Mutating a helical minibinder against a bacterial four helix bundle protein

The starting design is a 74-residue minibinder that lays two helices, joined by a short loop, against the helical surface of its target, a bacterial four helix bundle protein.

Target sequence: MESGFKELKVYILAYKLAMEIYNLSKSFPKEEKYALTDQIRRSSRSVCANIAEGYRKRLYPKHFVSKMSDSDCECSETLVWLDFSRDCEYLTSSKYQELCQQYSEVGRMLGFLINNPEKFAPRK

Starting binder: SEETRALRAELAELQEDLAEWKERLAEQEQAFEAAAARGISESTRQAFENNIEKIKNRVRYYKEEIEEVERKLQ

Structure prediction before any mutation:
Amino acid sequence: MESGFKELKVYILAYKLAMEIYNLSKSFPKEEKYALTDQIRRSSRSVCANIAEGYRKRLYPKHFVSKMSDSDCECSETLVWLDFSRDCEYLTSSKYQELCQQYSEVGRMLGFLINNPEKFAPRK
Amino acid sequence: SEETRALRAELAELQEDLAEWKERLAEQEQAFEAAAARGISESTRQAFENNIEKIKNRVRYYKEEIEEVERKLQ
Repeated sequence: MESGFKELKVYILAYKLAMEIYNLSKSFPKEEKYALTDQIRRSSRSVCANIAEGYRKRLYPKHFVSKMSDSDCECSETLVWLDFSRDCEYLTSSKYQELCQQYSEVGRMLGFLINNPEKFAPRK
Repeated sequence: SEETRALRAELAELQEDLAEWKERLAEQEQAFEAAAARGISESTRQAFENNIEKIKNRVRYYKEEIEEVERKLQ
């Protein structure tokens, strides 16, 4: 029943946010289907995938940090798409602010992992 | 040797990662141009520029890692 990366707080939050992005983007205009909608769904899901990959490589701190850095970049990209969504008026101001705050928290948690890989390495 | 085989596997993975981030850079630059043409706020323009710089840093990182592994294979 157990998968180690699924118990990480950063993964749980990132996954919840990716699902929220999926649900909200259902209401985006059809002309965005292969543009903004696709872009924001891909980047938000990649945050999750990179965390999972980094965790599975935690025996190798350099690889762990590299994948968490990739995840941080995808988190930043998702914030770009949220700003664009706000400018296009696809999100209410309240929802935009909530998502940005939660993705900023994901970024802070990723920063902690990047700066403290030894705390997640398996020890003998 | 087992070390040589491991280095070649690492190189292949790094090259795949570099290719992916180079493609992402091109995609993000094209998206920025398209968004600017549609009219975006200054804060969104800055967010695009900051993210493009982050992607360039990932590209630079993988280029440097590839060079290091290539030196070990010589």

At the center, binder Trp21 and Arg58 meet target Asp70 and Cys73. Toward the loop, the binder covers a hydrophobic patch made of target Val80, Trp81 and Phe84, while at the opposite end its acidic residues pair with target lysines. All structures and binding effects here come from computation, with nothing measured experimentally. Each mutant is built on and compared with the baseline, the best design so far.

What does Ser41Lys do to the binder's loop, where the serine hydrogen bonds to target Arg86 and Asp87?

Prediction: The mutant ranks lower. Lys41 forms a salt bridge with Asp87 but sits near the positive Arg86, and binder Ile40 loses contact with target Phe84. Repulsion and lost packing may outweigh the new bridge.

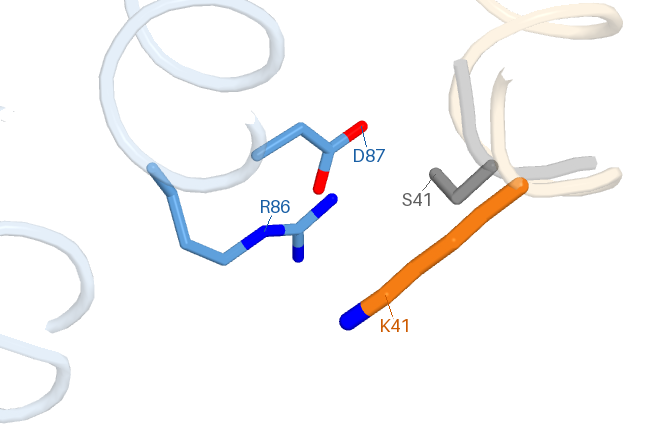
Ser41Lys beside target Arg86 and Asp87, with the old side chain gray, the new one orange and target residues blue. Throughout, dashed lines are the polar contacts of just the one model drawn; the discussion ignores those that don't recur across predictions.

What about Glu10Tyr/Arg58Tyr? Binder Glu10 only grazes target His63, while Arg58 hydrogen bonds to target Ser66, lies against Ser69 and Cys73, and pairs with Asp70.

Prediction: The pair is computed to be strongly unfavorable. No reliable binding pose emerges, so the tyrosines' contacts are unknown. Losing the arginine's network is a plausible cause.

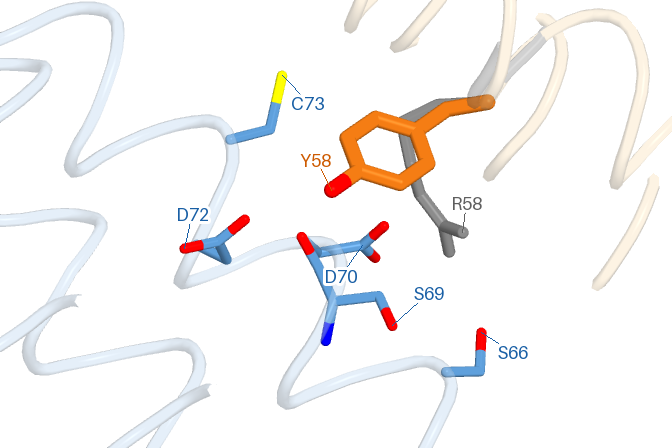
Arg58Tyr overlaid on the baseline pose, with target Ser66, Ser69, Asp70, Asp72 and Cys73.

How does Glu13Tyr/Arg58Tyr fare, replacing the same arginine along with a glutamate that bridges to target Lys57?

Prediction: Predicted affinity decreases sharply, and again the pose is uncertain. The shared Arg58Tyr is the likely culprit, since tyrosine offers Asp70 no positive charge, although neither mutant isolates it.

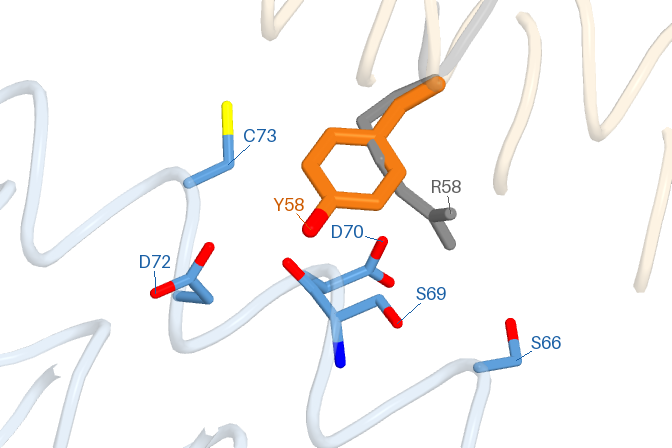
Arg58Tyr from this mutant, placed on the baseline pose near target Ser66, Asp70 and Cys73.

What follows from Gln28His/Tyr61Val? Binder Gln28 brushes target Glu77, Val80 and Trp81, and Tyr61 rests on target Ser66.

Prediction: The calculation disfavors it. The binder adopts a different pose, with His28 against target Cys73 and Val61 lacking a lasting partner. Either mutation could be behind the shift.

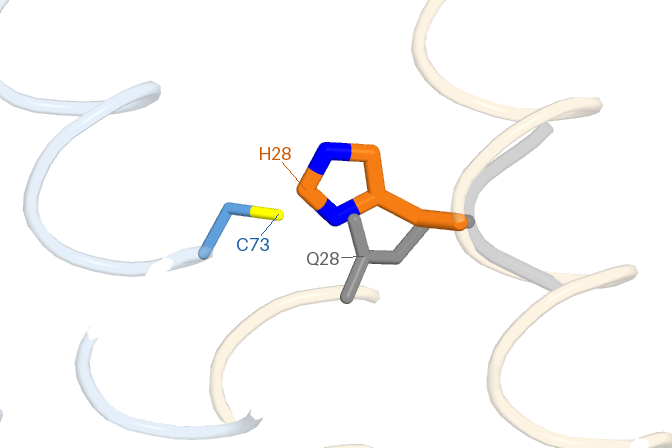
Gln28His near target Cys73, with the old binder overlaid on the new pose.

Where does Glu16Gly/Ser43Asp rank? Binder Glu16 has no regular partner on the target, and Ser43 hydrogen bonds to target Arg86.

Prediction: It ranks higher and becomes the baseline. Gly16 stays out of contact, and Asp43 only skims target Asp83 and Arg86. A negative charge near Arg86 may help, but the contacts do not clearly explain the gain.

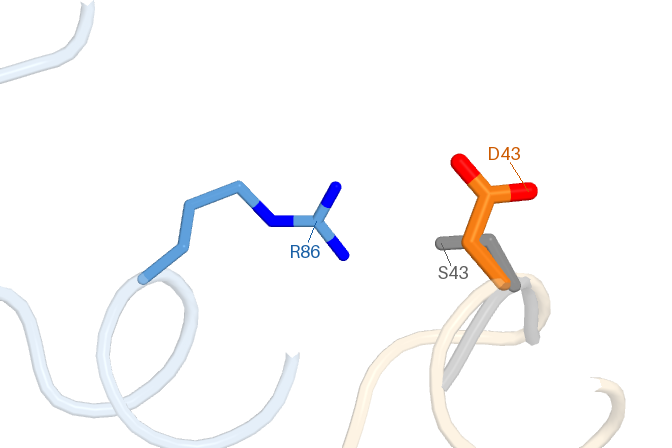
Ser43Asp beside target Arg86.

Does reversing a charge with Arg45Glu matter, when this binder arginine makes no sustained contact with the target?

Prediction: Predicted affinity is essentially unchanged, and the baseline stands. The glutamate finds no partner either, which probably explains the indifference.

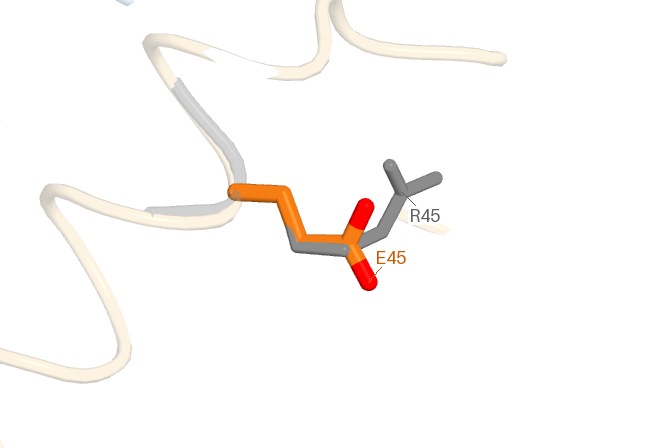
Arg45Glu, with no target residue close enough to draw.

What happens with Ala35Leu/Arg38Lys? Both original binder residues touch target Phe84, and Arg38 also forms a salt bridge with target Glu32.

Prediction: The change is computed to be unfavorable. Leu35 still meets Phe84, but Lys38 holds neither of the arginine's partners. Binder Glu27 also loses target Arg42, and binder Ala31 loses target Trp81. Lysine's shorter reach or leucine's bulk could be responsible.

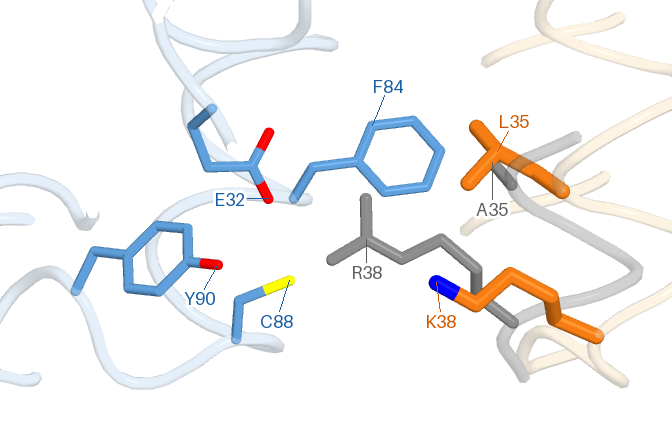
Ala35Leu and Arg38Lys with target Glu32, Phe84, Cys88 and Tyr90.

How does the center respond to Trp21Arg/Tyr62His? Binder Trp21 lies against target Asp70 and Cys73 and hydrogen bonds to Asp70, while Tyr62 bonds to target Ser66 and Asp70.

Prediction: Predicted affinity decreases. Arg21 trades the ring's contacts for a salt bridge with target Glu74, and His62 keeps only the Asp70 bond. An extra charge pair seems a poor substitute for the fit of the original rings.

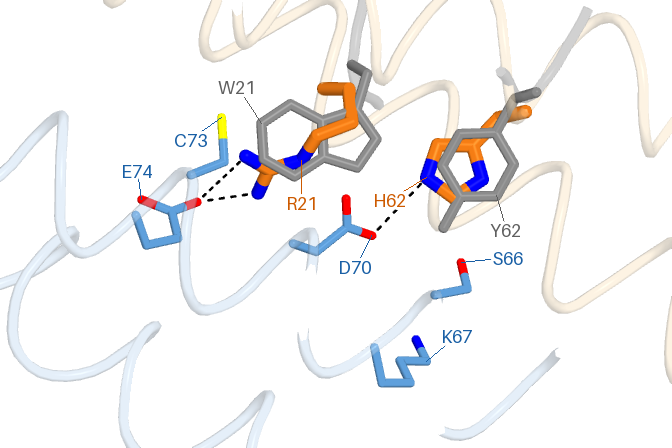
Trp21Arg and Tyr62His with target Ser66, Lys67, Asp70, Cys73 and Glu74.

What should we expect of Asn51Met/Ile55Leu? Binder Asn51 hydrogen bonds to target Ser76 and the Glu77 backbone and touches Val80; Ile55 just reaches target Cys73.

Prediction: This mutant ranks far lower. Met51 lies against Ser76, Glu77 and Val80, and Leu55 against Cys73, but the asparagine's hydrogen bonds are gone, as is the one from binder Trp21 to target Asp70. Nonpolar packing apparently fails to repay those losses.

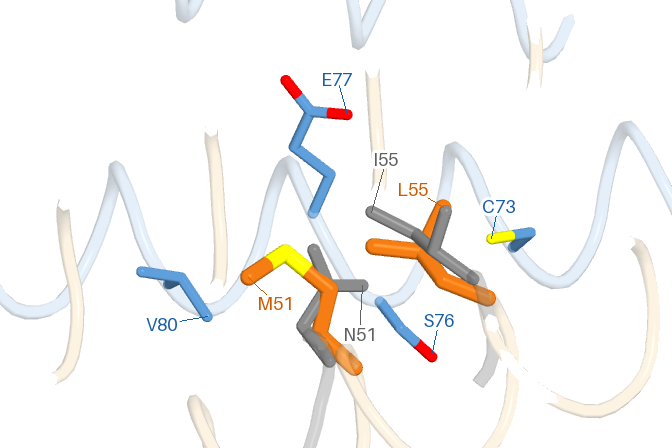
Asn51Met and Ile55Leu with target Cys73, Ser76, Glu77 and Val80.

And Asn57Asp, at a binder position that does not consistently touch the target?

Prediction: It is disfavored by the calculation. Asp57 has no stable partner either, so the contacts leave this result unexplained.

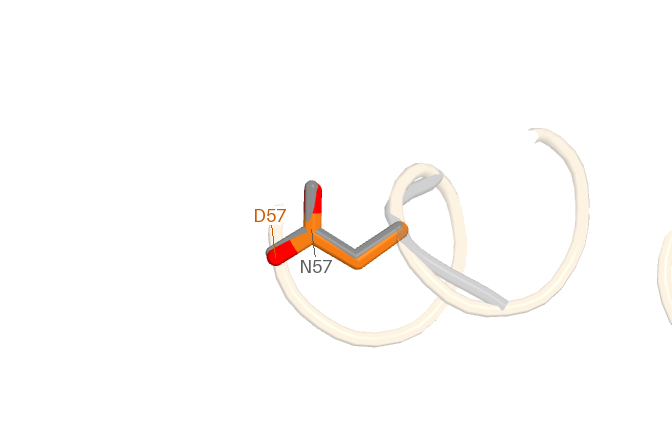
Asn57Asp, with no target residue within drawing range.

What comes of Leu18Tyr/Gln28Arg? Binder Leu18 is outside the contact surface, while Gln28 in the current baseline leans on target Trp81.

Prediction: The ranking hardly moves, so neither mutation is kept. Tyr18 remains unengaged, and Arg28 forms a salt bridge with target Glu77. Losses elsewhere, including the bridge from binder Asp17 to target Lys67, may cancel the benefit.

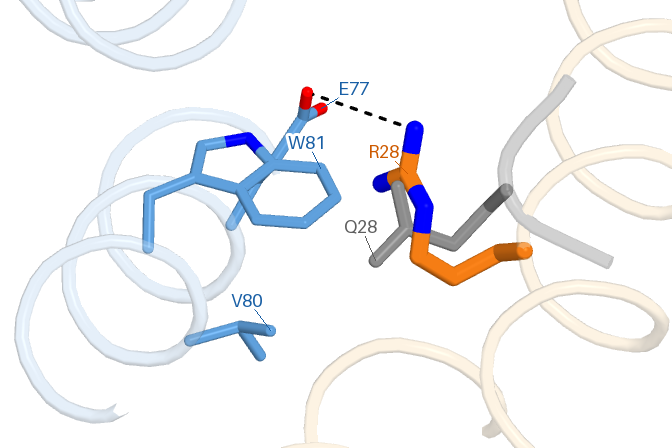
Gln28Arg with target Glu77, Val80 and Trp81.

How about Glu27Gln/Gln28Met, where binder Glu27 pairs with target Arg42 and Gln28 touches target Trp81?

Prediction: The pair is computed to be favorable, and both mutations join the baseline. Gln27 gives up the salt bridge, while Met28 spreads across target Glu77, Val80 and Trp81. A flexible nonpolar chain plausibly suits this patch, though the two effects cannot be separated.

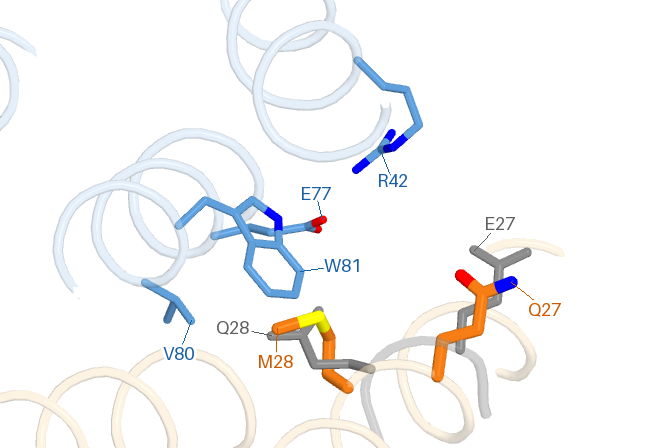
Glu27Gln and Gln28Met with target Arg42, Glu77, Val80 and Trp81.

Where does Thr44Asn/Asn51Met land? Binder Thr44 touches target Asp83 and hydrogen bonds to Arg86 and Asp87; Asn51 now bonds to target Ser76 and the Cys73 backbone.

Prediction: Predicted affinity decreases greatly. Asn44 preserves the threonine's contacts, whereas Met51 keeps the packing but loses the hydrogen bonds. Both mutants containing Met51 fall steeply, which suggests that this site needs a polar group.

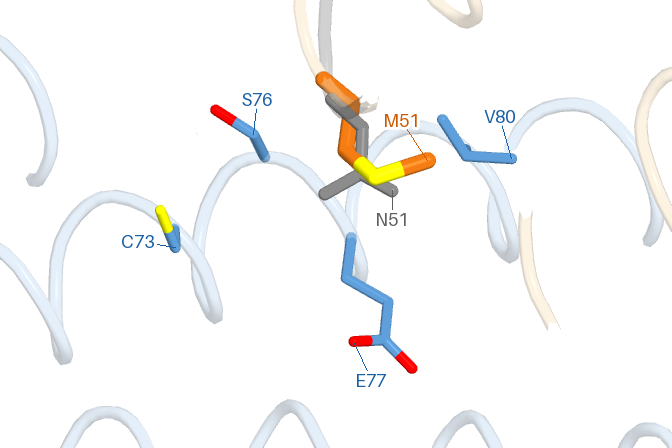
Asn51Met with target Cys73, Ser76, Glu77 and Val80.

What is the effect of Phe48Gly, given that this binder ring sits against target Val80 and Phe84?

Prediction: The glycine mutant ranks lower. Gly48 scarcely reaches Val80, and neighboring binder Ala47 loses its contact there too. The likely cost is uncovered hydrophobic surface, perhaps with a less stable helix.

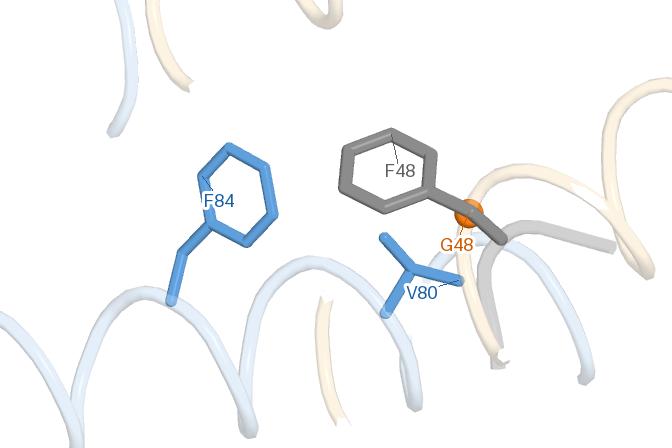
Phe48Gly with target Val80 and Phe84.

What if the combination is Ala35Leu/Thr44Asn? Binder Ala35 now only grazes target Phe84, and Thr44 engages target Asp83, Arg86 and Asp87.

Prediction: The combination is computed to be unfavorable. Both new side chains contact Phe84, but here Asn44 lacks the hydrogen bonds to Arg86 and Asp87. That loss may matter, although leucine, also present in an earlier disfavored pair, could contribute.

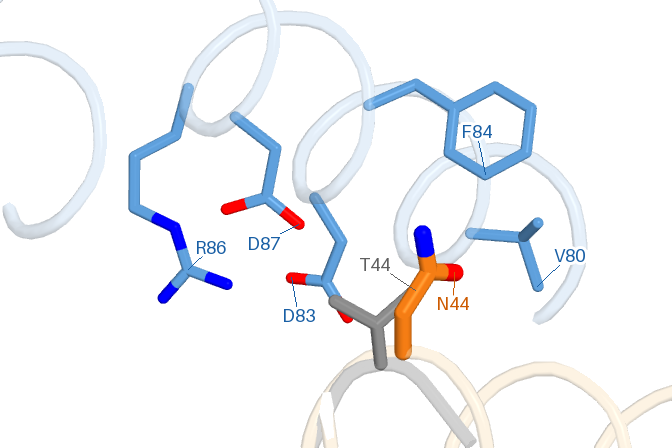
Thr44Asn with target Val80, Asp83, Phe84, Arg86 and Asp87.

Does Tyr61His make a difference where the binder's tyrosine rests on target Ser66?

Prediction: It ranks about level with the baseline and is not adopted. His61 makes only glancing contact with Ser66, hinting that this packing contributes little.

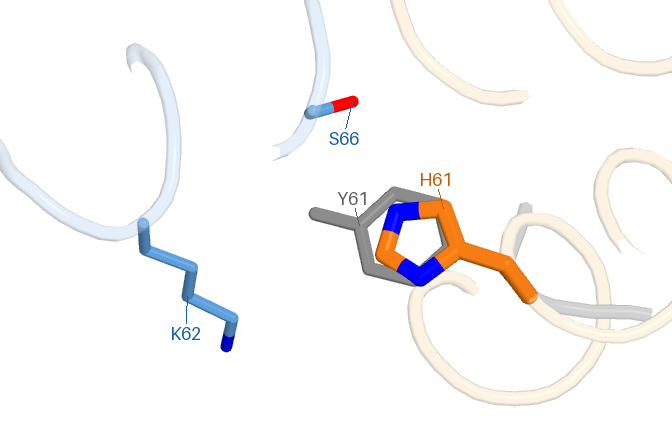
Tyr61His with target Lys62 and Ser66.

What about Tyr61Thr, which takes the ring away from target Ser66 altogether?

Prediction: The calculation shows no clear preference, so tyrosine stays. Thr61 has no lasting contact, and binder Glu65 loses its bridge to target Lys62. This edge appears tolerant, which makes His28 the likelier cause of the Gln28His/Tyr61Val result.

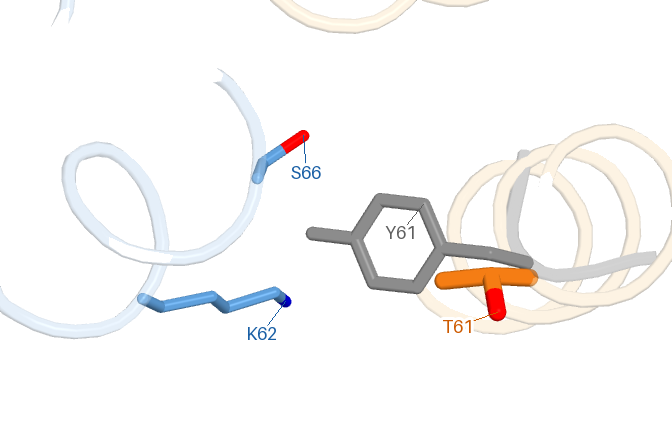
Tyr61Thr with target Lys62 and Ser66.

How does Asn51Gln fare? The binder's asparagine hydrogen bonds to target Ser76 and the Cys73 backbone while lying against Glu77 and Val80.

Prediction: Predicted affinity increases, making this the baseline. Gln51 keeps those contacts and adds a hydrogen bond to the Glu77 backbone. Salt bridges return between binder Asp17 and target Lys67 and between binder Arg38 and target Glu32. The extra methylene probably positions the amide better, giving methionine's reach while preserving polarity.

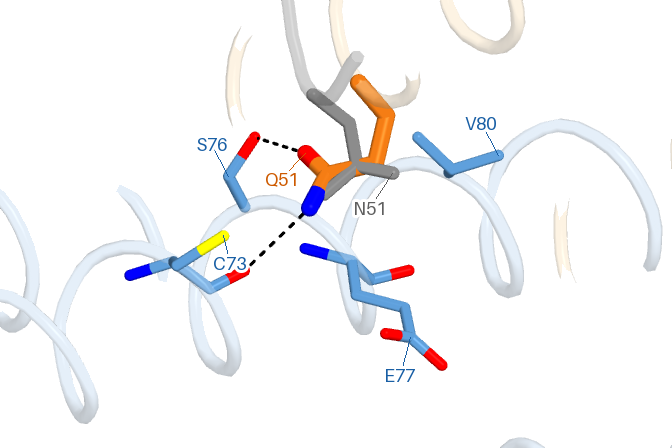
Asn51Gln with target Cys73, Ser76, Glu77 and Val80.

What does Thr44Ile/Arg58His do? Binder Thr44 hydrogen bonds to target Arg86 and Asp87, and Arg58 bridges to target Asp70 amid Ser66, Ser69 and Cys73.

Prediction: It is strongly disfavored by the calculation. Ile44 touches target Asp83, Phe84 and Asp87 without hydrogen bonding, and His58 bonds to Asp70 and the Ser69 backbone without a salt bridge. Both losses may count, and a mostly neutral histidine, like tyrosine, seems unable to stand in for arginine.

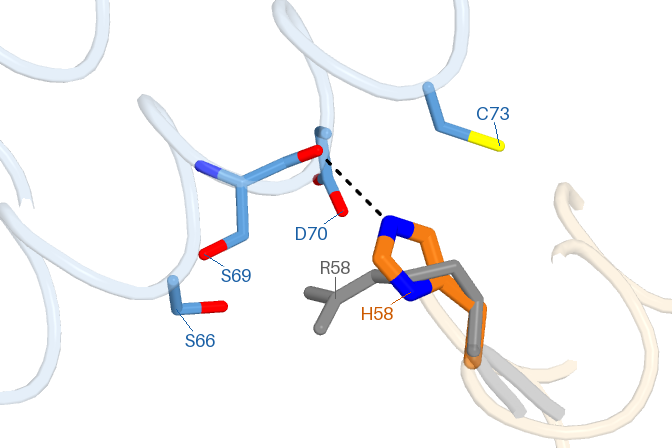
Arg58His with target Ser66, Ser69, Asp70 and Cys73.

The best design overall carries Glu16Gly/Glu27Gln/Gln28Met/Ser43Asp/Asn51Gln. It ranks far higher than the start, and its interface is predicted with confidence.

Final binder: SEETRALRAELAELQGDLAEWKERLAQMEQAFEAAAARGISEDTRQAFENQIEKIKNRVRYYKEEIEEVERKLQ

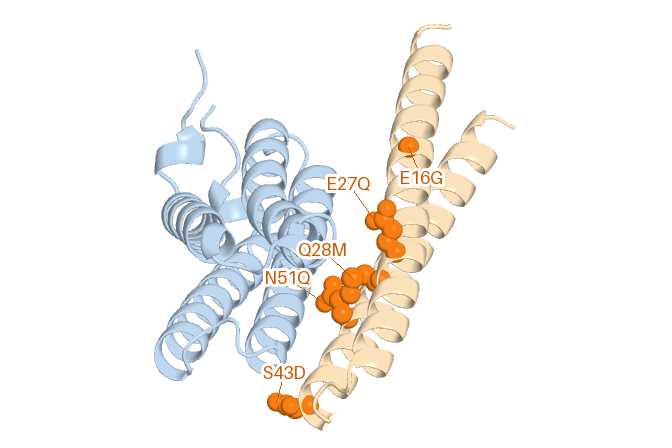
The final complex, with the target pale blue, the binder pale orange and side chains that differ from the start as orange spheres.

What, then, does this target want from a binder? At the center, the predictions favor well-placed polar groups: arginine at binder position 58 facing target Asp70, supported by Trp21 and Tyr62, and an amide at 51, preferably glutamine, reaching target Ser76 and the nearby backbone. Over target Val80, Trp81 and Phe84, they favor nonpolar cover from binder Phe48 and probably Met28, which is tested only alongside Gln27. Around the loop, they favor the binder's small hydroxyl residues Ser41 and Thr44 against target Arg86 and Asp87, with Asp43 accommodated nearby and Ala35 and Arg38 retained. Binder positions 45 and 61 appear more forgiving.

The predictions argue against lysine at 41, glycine at 48 and, for unclear reasons, aspartate at 57. On the evidence of paired mutations, they also discourage methionine at 51 and tyrosine or histidine at 58. Added hydrophobic bulk seems best placed on the target's nonpolar patch, where it can leave the central hydrogen bonds and the Asp70 salt bridge intact.